Minibinder replacements against a DUF5615 family PIN-like protein

The binder covers a mostly helical surface of a DUF5615 family PIN-like protein from Cytophagales, where exposed aliphatic side chains lie among polar and charged ones. All structures and outcomes here are computed, and none has been tested experimentally.

Target sequence, possibly a single domain: MSKILIDNNLSVNLIILLEKDFPGSKHVYQLGLHTASDSEIWEFAQKGFDAILSKGKDFYYKAVGSIPPPKLIWITTGNCSNKEIITLLQSKTALIKKFLKTDQNILTL

Starting binder, 71 residues: NPPHGVTLEQLDRMMALARELIAAHRQGYSPPRGELIDYLIKEMGIPQDTAEEFADIIEALYKAEDEEARQ

Predicted structure:
């Protein structure tokens, strides 16, 4: 089962949304990484997560320059409300599952 | 003030509540949205915006459960 690490720029409540389809997923807050640098979060994810879920360009260059894990799931829409993010992730669950089985490193949403 | 508006204990309680809500929904009961939000605020001490987001997530999960049950 695929495990997703949720970055600090996304709601902690998203772990509730992801629990059924991505059990073992965590938010960086749950791991005490909520004040960690992007490099520290990336390095932690390499050891136990299949992907990082984040918005903005925080992890883009790390994903381009490395070999998975982790992959990057990148929410690229700038002014998404939390409700829009919930709807997006739920509608894209199958796409995310398929992406995690490919050799692609970055999924843009 | 806790980061993200909730403590880790509150997050754990919300996750447990979500599981119970989905189980009840499968048996034909879903509390009205307003009652759920009031419970989160008054009994669990959850901030208004966070309680509304939780309710949005629960409604999304109910929809997914209803779709799965049709199949």
């Amino acid at each position: 089962m695929s495990k997703i690490l949720i970055d600090n720029n996304l709601s902690v409540n998203l772990i509730i949304l992801l629990e059924k389809d991505f059990p073992g997923s965590k938010h960086v807050y749950q791991l005490g990484l909520h004040t960690a640098s992007d490099s520290e979060i990336w390095e932690f994810a390499q050891k136990g997560f299949d992907a990082i879920l984040s918005k903005g360009k925080d992890f883009y260059y790390k994903a381009v320059g490395s070999i998975p894990p982790p992959k990057l799931i990148w929410i690229t829409t700038g002014n998404c409300s939390n409700k829009e993010i919930i709807t997006l992730l739920q509608s894209k669950t199958a796409l995310i599952k398929k992406f995690l089985k490919t050799d692609q490193n970055i999924l843009t949403l | 003030n806790p980061p993200h508006g909730v403590t880790l204990e509150q997050l754990d309680r919300m996750m447990a509540l979500a599981r119970e809500l989905i189980a009840a929904h499968r048996q034909g009961y879903s509390p009205p949205r307003g009652e759920l939000i009031d419970y989160l605020i008054k009994e669990m001490g959850i901030p208004q915006d966070t309680a509304e987001e939780f309710a949005d997530i629960i409604e999304a999960l109910y929809k997914a459960e209803d779709e799965e049950a049709r199949q």

The binder meets this surface with its N-terminal loop and helices 1 and 3. Each design modifies the incumbent, the best design so far, and is compared with it. Replacements always refer to the binder.

Design 1. P3F/L61N is predicted to weaken binding. In the starting binder, loop residue P3 rests on target Y29 and H34, and L61 in helix 3 meets target L17. The variant has no reliable pose, so lost loop rigidity and lost hydrophobic contact are only possible explanations.

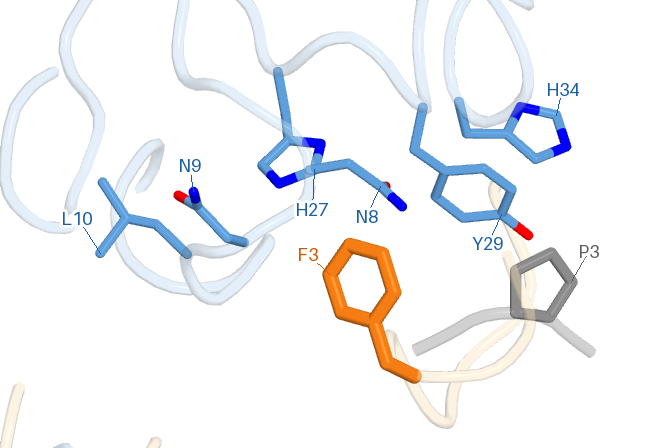
P3F overlaid on the earlier pose near target Y29 and H34, with the old side chain gray, the new one orange and target residues blue. Here and below, any dashes link polar atoms that lie close in one sampled model; a bond that most other predictions lack is treated as absent in the text.

Design 2. T7L/E53K/E68R underperforms badly in silico. T7 only grazes target Y29, but E53 hydrogen-bonds to target S11, N13 and N82, and E68 pairs with target K20. No dependable pose emerges. Reversing both charges may be the problem, particularly opposite a lysine.

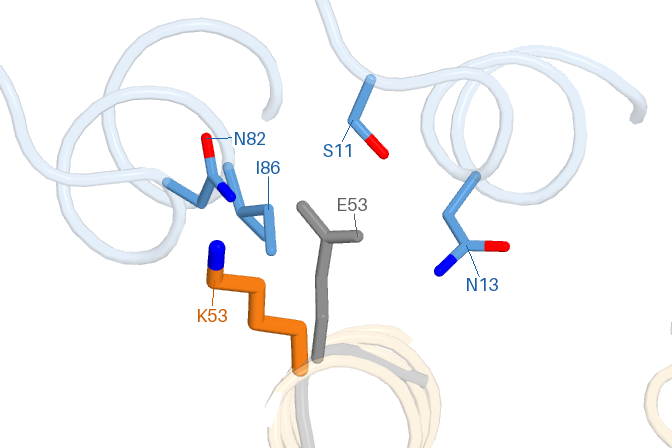
E53K overlaid on the earlier pose near target S11, N13 and N82.

Design 3. With R19P/F54K, the modelled interaction gets weaker. R19 forms a salt bridge with target E19, and F54 covers target I16. The new pose is uncertain, but proline may distort helix 1, and lysine is a poor partner for isoleucine.

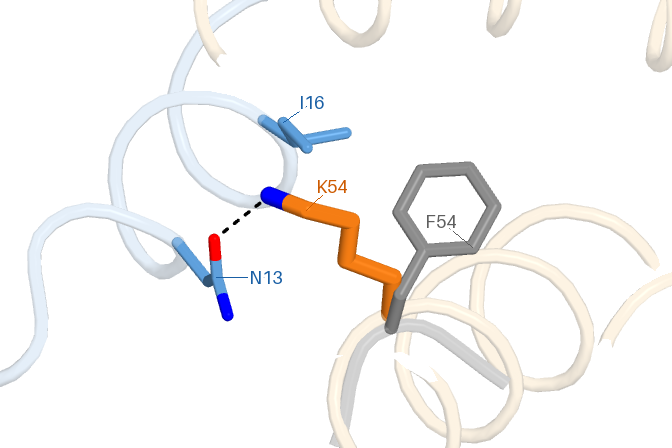
F54K with target N13 and I16.

Design 4. H4E/D12E is predicted to be damaging. H4 hydrogen-bonds to target N8 and lies against target V12, H27 and Y29, while D12 makes no lasting contact. The variant cannot be placed confidently, and losing the ring is the likelier cause.

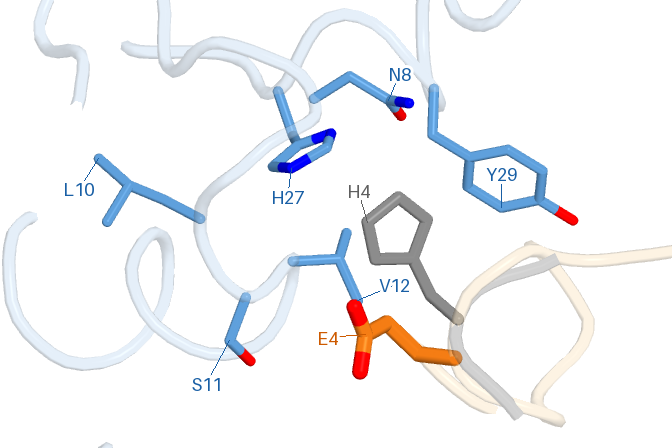
H4E with target N8, V12, H27 and Y29.

Design 5. L8F/A18I is predicted to weaken binding sharply. In helix 1, L8 sits against target Y29 and Q30, and A18 brushes target I16. Both replacements add bulk and may cause crowding, though there is no trustworthy pose to check.

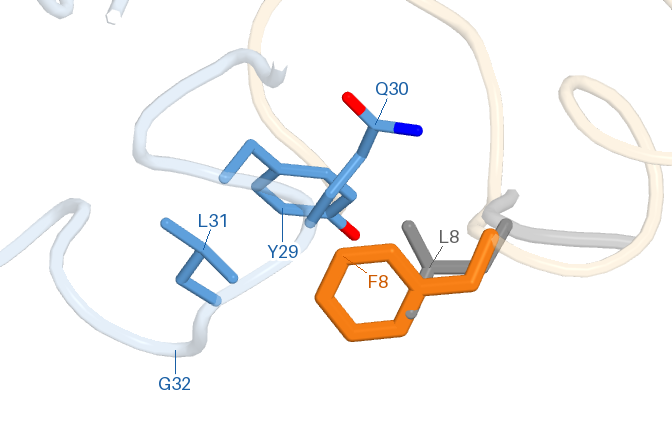
L8F with target Y29 and Q30.

Design 6. H4Y/A18S outperforms the incumbent in silico and takes its place. Y4 keeps the hydrogen bond to target N8 and the contacts with target V12, H27 and Y29, while S18 skims target I16 and E19. The larger ring may fill its site better, but the contacts change little and neither replacement is tested alone.

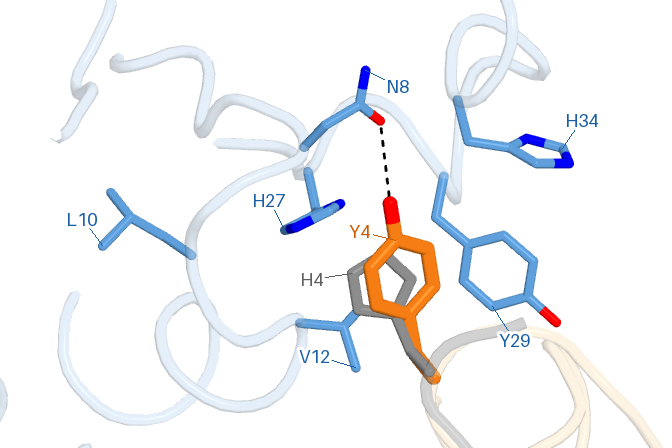
H4Y with target N8, V12, H27 and Y29.

Design 7. For L11M/E53K, the modelled interaction weakens. M11 keeps target V12 and Q30 but trades target I15 for Y29. K53 touches target N82 and makes none of glutamate's hydrogen bonds. Binder D56 gains a hydrogen bond to target N82, while binder L61 leaves target L17, suggesting a less favorable seating.

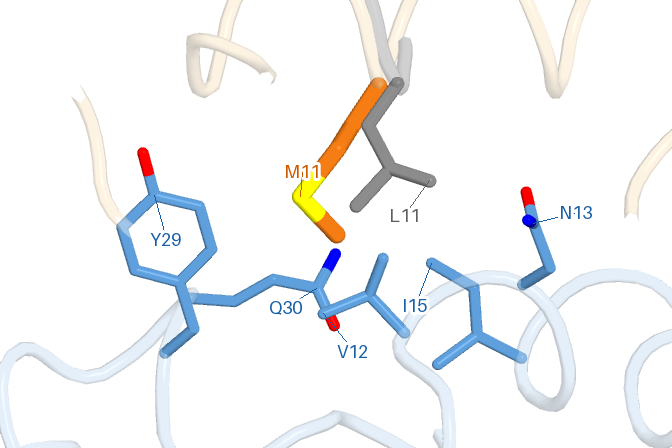
L11M with target V12, I15, Y29 and Q30.

Design 8. M15T/E53N/F54Y is predicted to be tolerated, without displacing the incumbent. T15 loosens methionine's contact with target I15 and I16. N53 still hydrogen-bonds to target S11 and N13, and Y54 keeps target I16 while adding N13. Position 53 apparently can do without a negative charge.

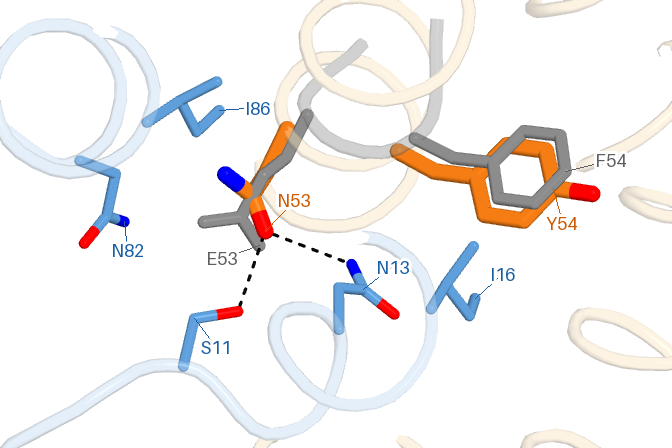
E53N/F54Y with target S11, N13 and I16.

Design 9. M15K/S18V underperforms by a wide margin in silico. The pose is unresolved. Lysine would bring a charge to where M15 covers target I15 and I16, and valine would add a branched side chain where S18 lightly meets target I16 and E19. Either could be responsible.

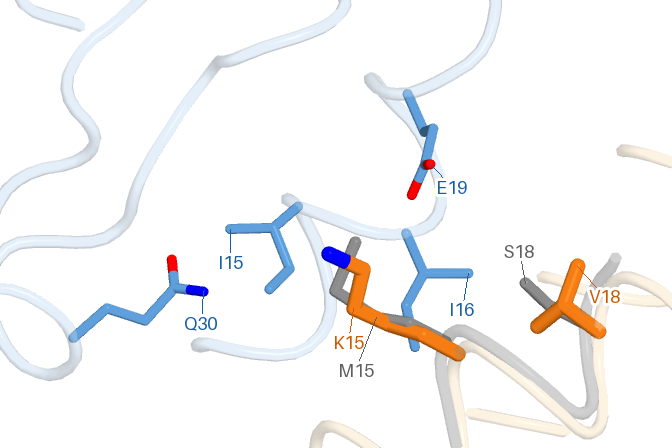
M15K/S18V with target I15, I16 and E19.

Design 10. P3I/L8E/A60H is predicted to be very damaging. P3 and L8 both lean on target Y29, and A60 has a backbone hydrogen bond with target Q90. With no reliable pose, a freer loop, a charge at a hydrophobic contact and crowding at position 60 all remain candidates.

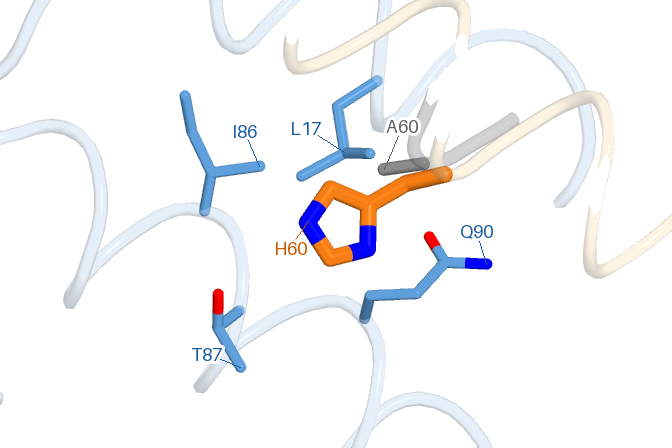
A60H with target L17, I86 and Q90.

Design 11. V6N/Q27A is predicted to strengthen binding and becomes the incumbent. Position 6 exchanges a backbone hydrogen bond with target Y29 for a hydrogen bond to target N13. Position 27 stays out of contact. Binder P2 gains target Y29, binder L11 shifts from target V12 toward N13 and I16, and binder Y4 loses its N8 bond and Y29 contact on the target. The loop seems to settle differently, plausibly helped by the new amide.

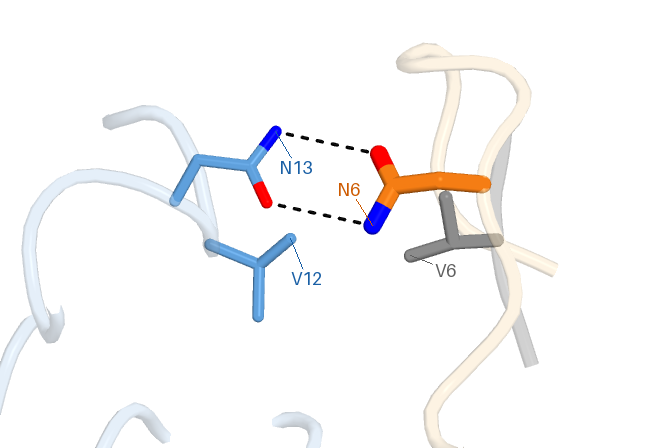
V6N with target V12 and N13.

Design 12. I22V/E35R/Q48R is predicted to be highly advantageous and is carried forward. None of these positions, in helices 1, 2 and 3 respectively, holds a stable target contact before or after. Binder Y4 regains its hydrogen bond to target N8, and binder R26 no longer lies near the like-charged target K20. The effect is presumably indirect, and the contacts do not fully explain its size.

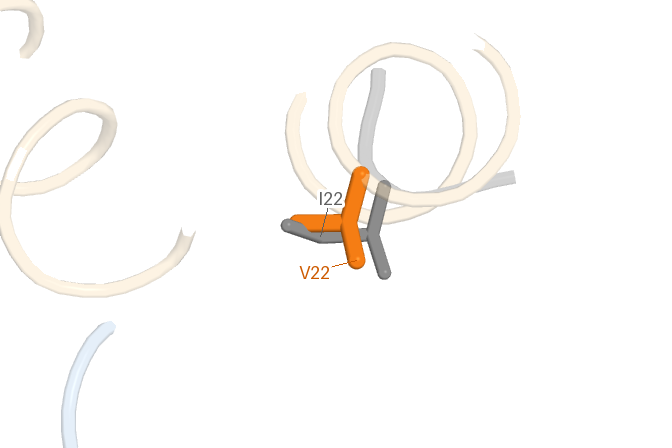
I22V, with no target residue close enough to be drawn.

Design 13. N1K/E53L/E65F leaves the modelled interaction about unchanged, and the incumbent stays. K1 loses a faint contact with target Y29. L53 exchanges hydrogen bonds for contacts with target N13, N82 and I86, and F65 lies against target K20 in place of a salt bridge. Binder M14 and A64 gain target I16 and K20 respectively, so nonpolar contacts may offset the polar losses.

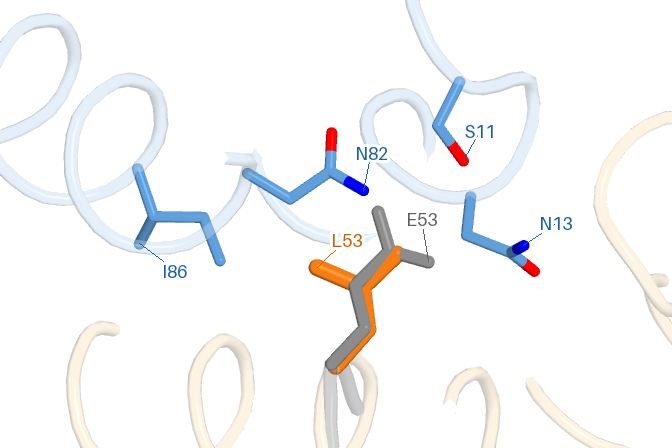
E53L with target S11, N13, N82 and I86.

Design 14. E53I/L61F is predicted to weaken binding greatly. I53 gives up the hydrogen bonds to target S11 and N13 and reaches only N82, less than leucine manages. F61 keeps target L17 and adds I16. Poor fit of the branched isoleucine or the bulky ring could explain the result.

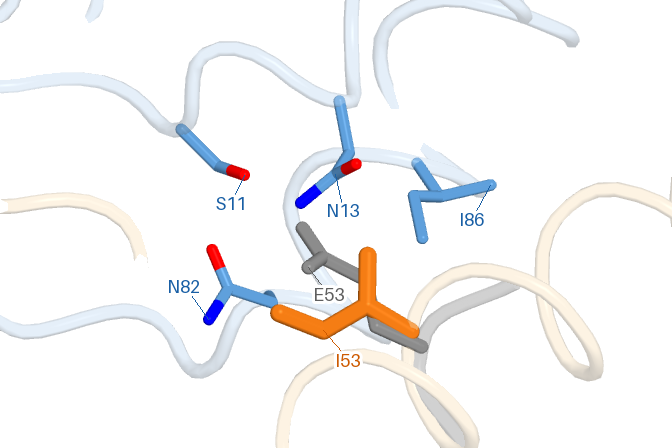
E53I with target S11, N13 and N82.

Design 15. With F54H/L61W, the modelled interaction gets much weaker. H54 retains little of phenylalanine's contact with target I16, and W61 leaves target L17 for I16, E19 and K20. Binder E53 gains a hydrogen bond to target N82, but this seemingly cannot make up for disturbing the hydrophobic center.

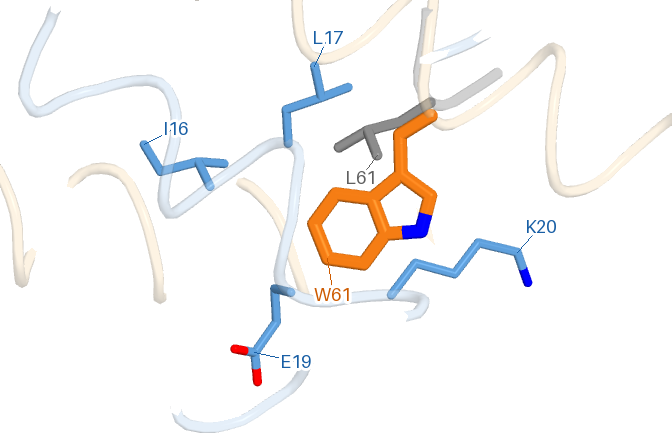
L61W with target I16, L17, E19 and K20.

Design 16. Y4H/L11H/E65Q falls far behind the incumbent in silico. H4 keeps most of tyrosine's neighbors but loses the hydrogen bonds to target N8. H11 hydrogen-bonds to target N13 and Q30 but leaves I15, and Q65 loses target K20. The new polar bonds apparently do not repay these combined losses.

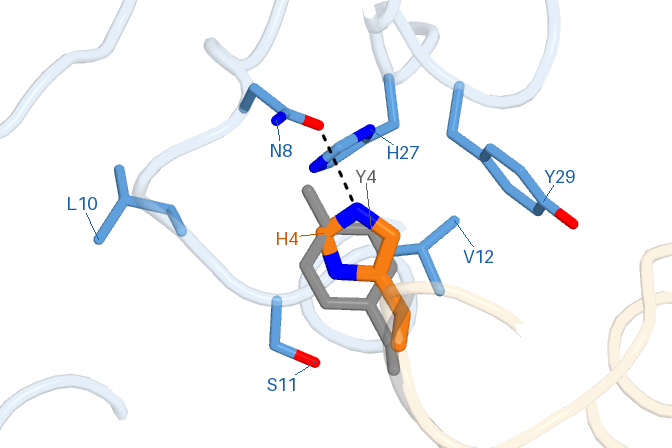
Y4H with target N8, V12, H27 and Y29.

Design 17. L11I/M14H is predicted to be strongly damaging. I11 keeps target Q30 but moves from target I15 and I16 to V12 and Y29. H14 hydrogen-bonds to target N13, which methionine only grazes. Every replacement of L11 loses target I15, suggesting that leucine's shape matters, though none is tested alone.

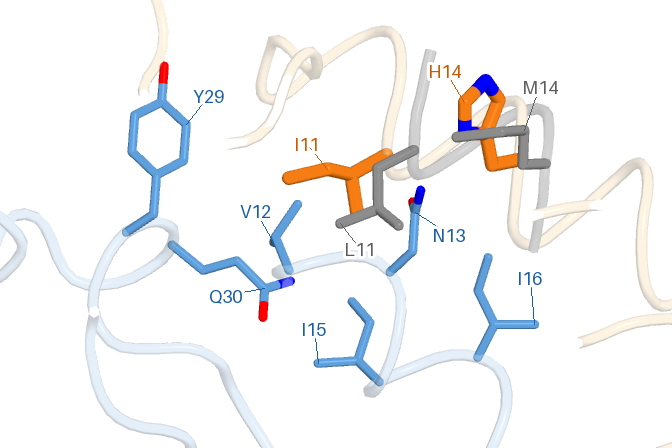
L11I/M14H with target V12, N13, I15 and I16.

The best overall is design 12, which carries H4Y/V6N/A18S/I22V/Q27A/E35R/Q48R. Its modelled interface is confident, and it far outperforms the starting binder in silico.

Final binder: NPPYGNTLEQLDRMMALSRELVAAHRAGYSPPRGRLIDYLIKEMGIPRDTAEEFADIIEALYKAEDEEARQ

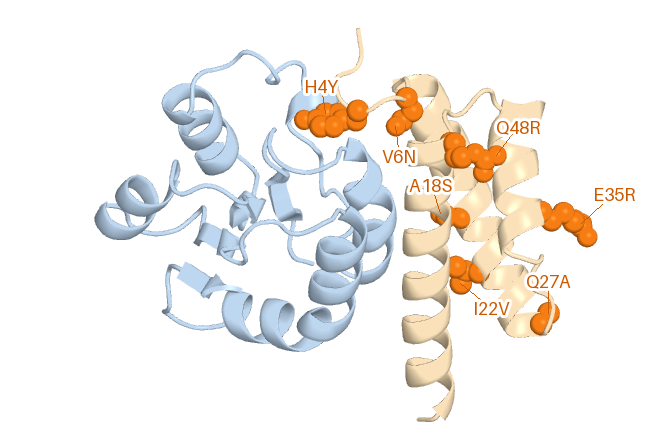
The final complex, with the target pale blue, the binder pale orange and side chains that differ from the start as orange spheres.

The predictions favor a hydrophobic center over target I15, I16, L17 and I86, supplied by binder L11, M15, F54, I57 and L61. Leucine appears best at 11 and 61, while tyrosine at 54 and threonine at 15 are tolerated together. I57 is never varied. In and near the loop, the favored binder residues are P3 and L8 against target Y29, Y4 bonding to target N8, and N6 bonding to target N13.

At the rim, binder R19 pairs with target E19, and binder E65 and E68 with target K20, although phenylalanine at 65 is tolerated in one combination. Binder position 53 accommodates glutamate or asparagine bonding to target S11 and N13, or leucine reaching target I86. Positions outside the interface also deserve attention, since they supply the largest predicted gain.

Because replacements always come in groups, the warnings are inferences. The predictions disfavor lysine at binder positions 15, 53 and 54, branched residues at 18, aromatic bulk at 8 and 61, and polar side chains at 11 and 61.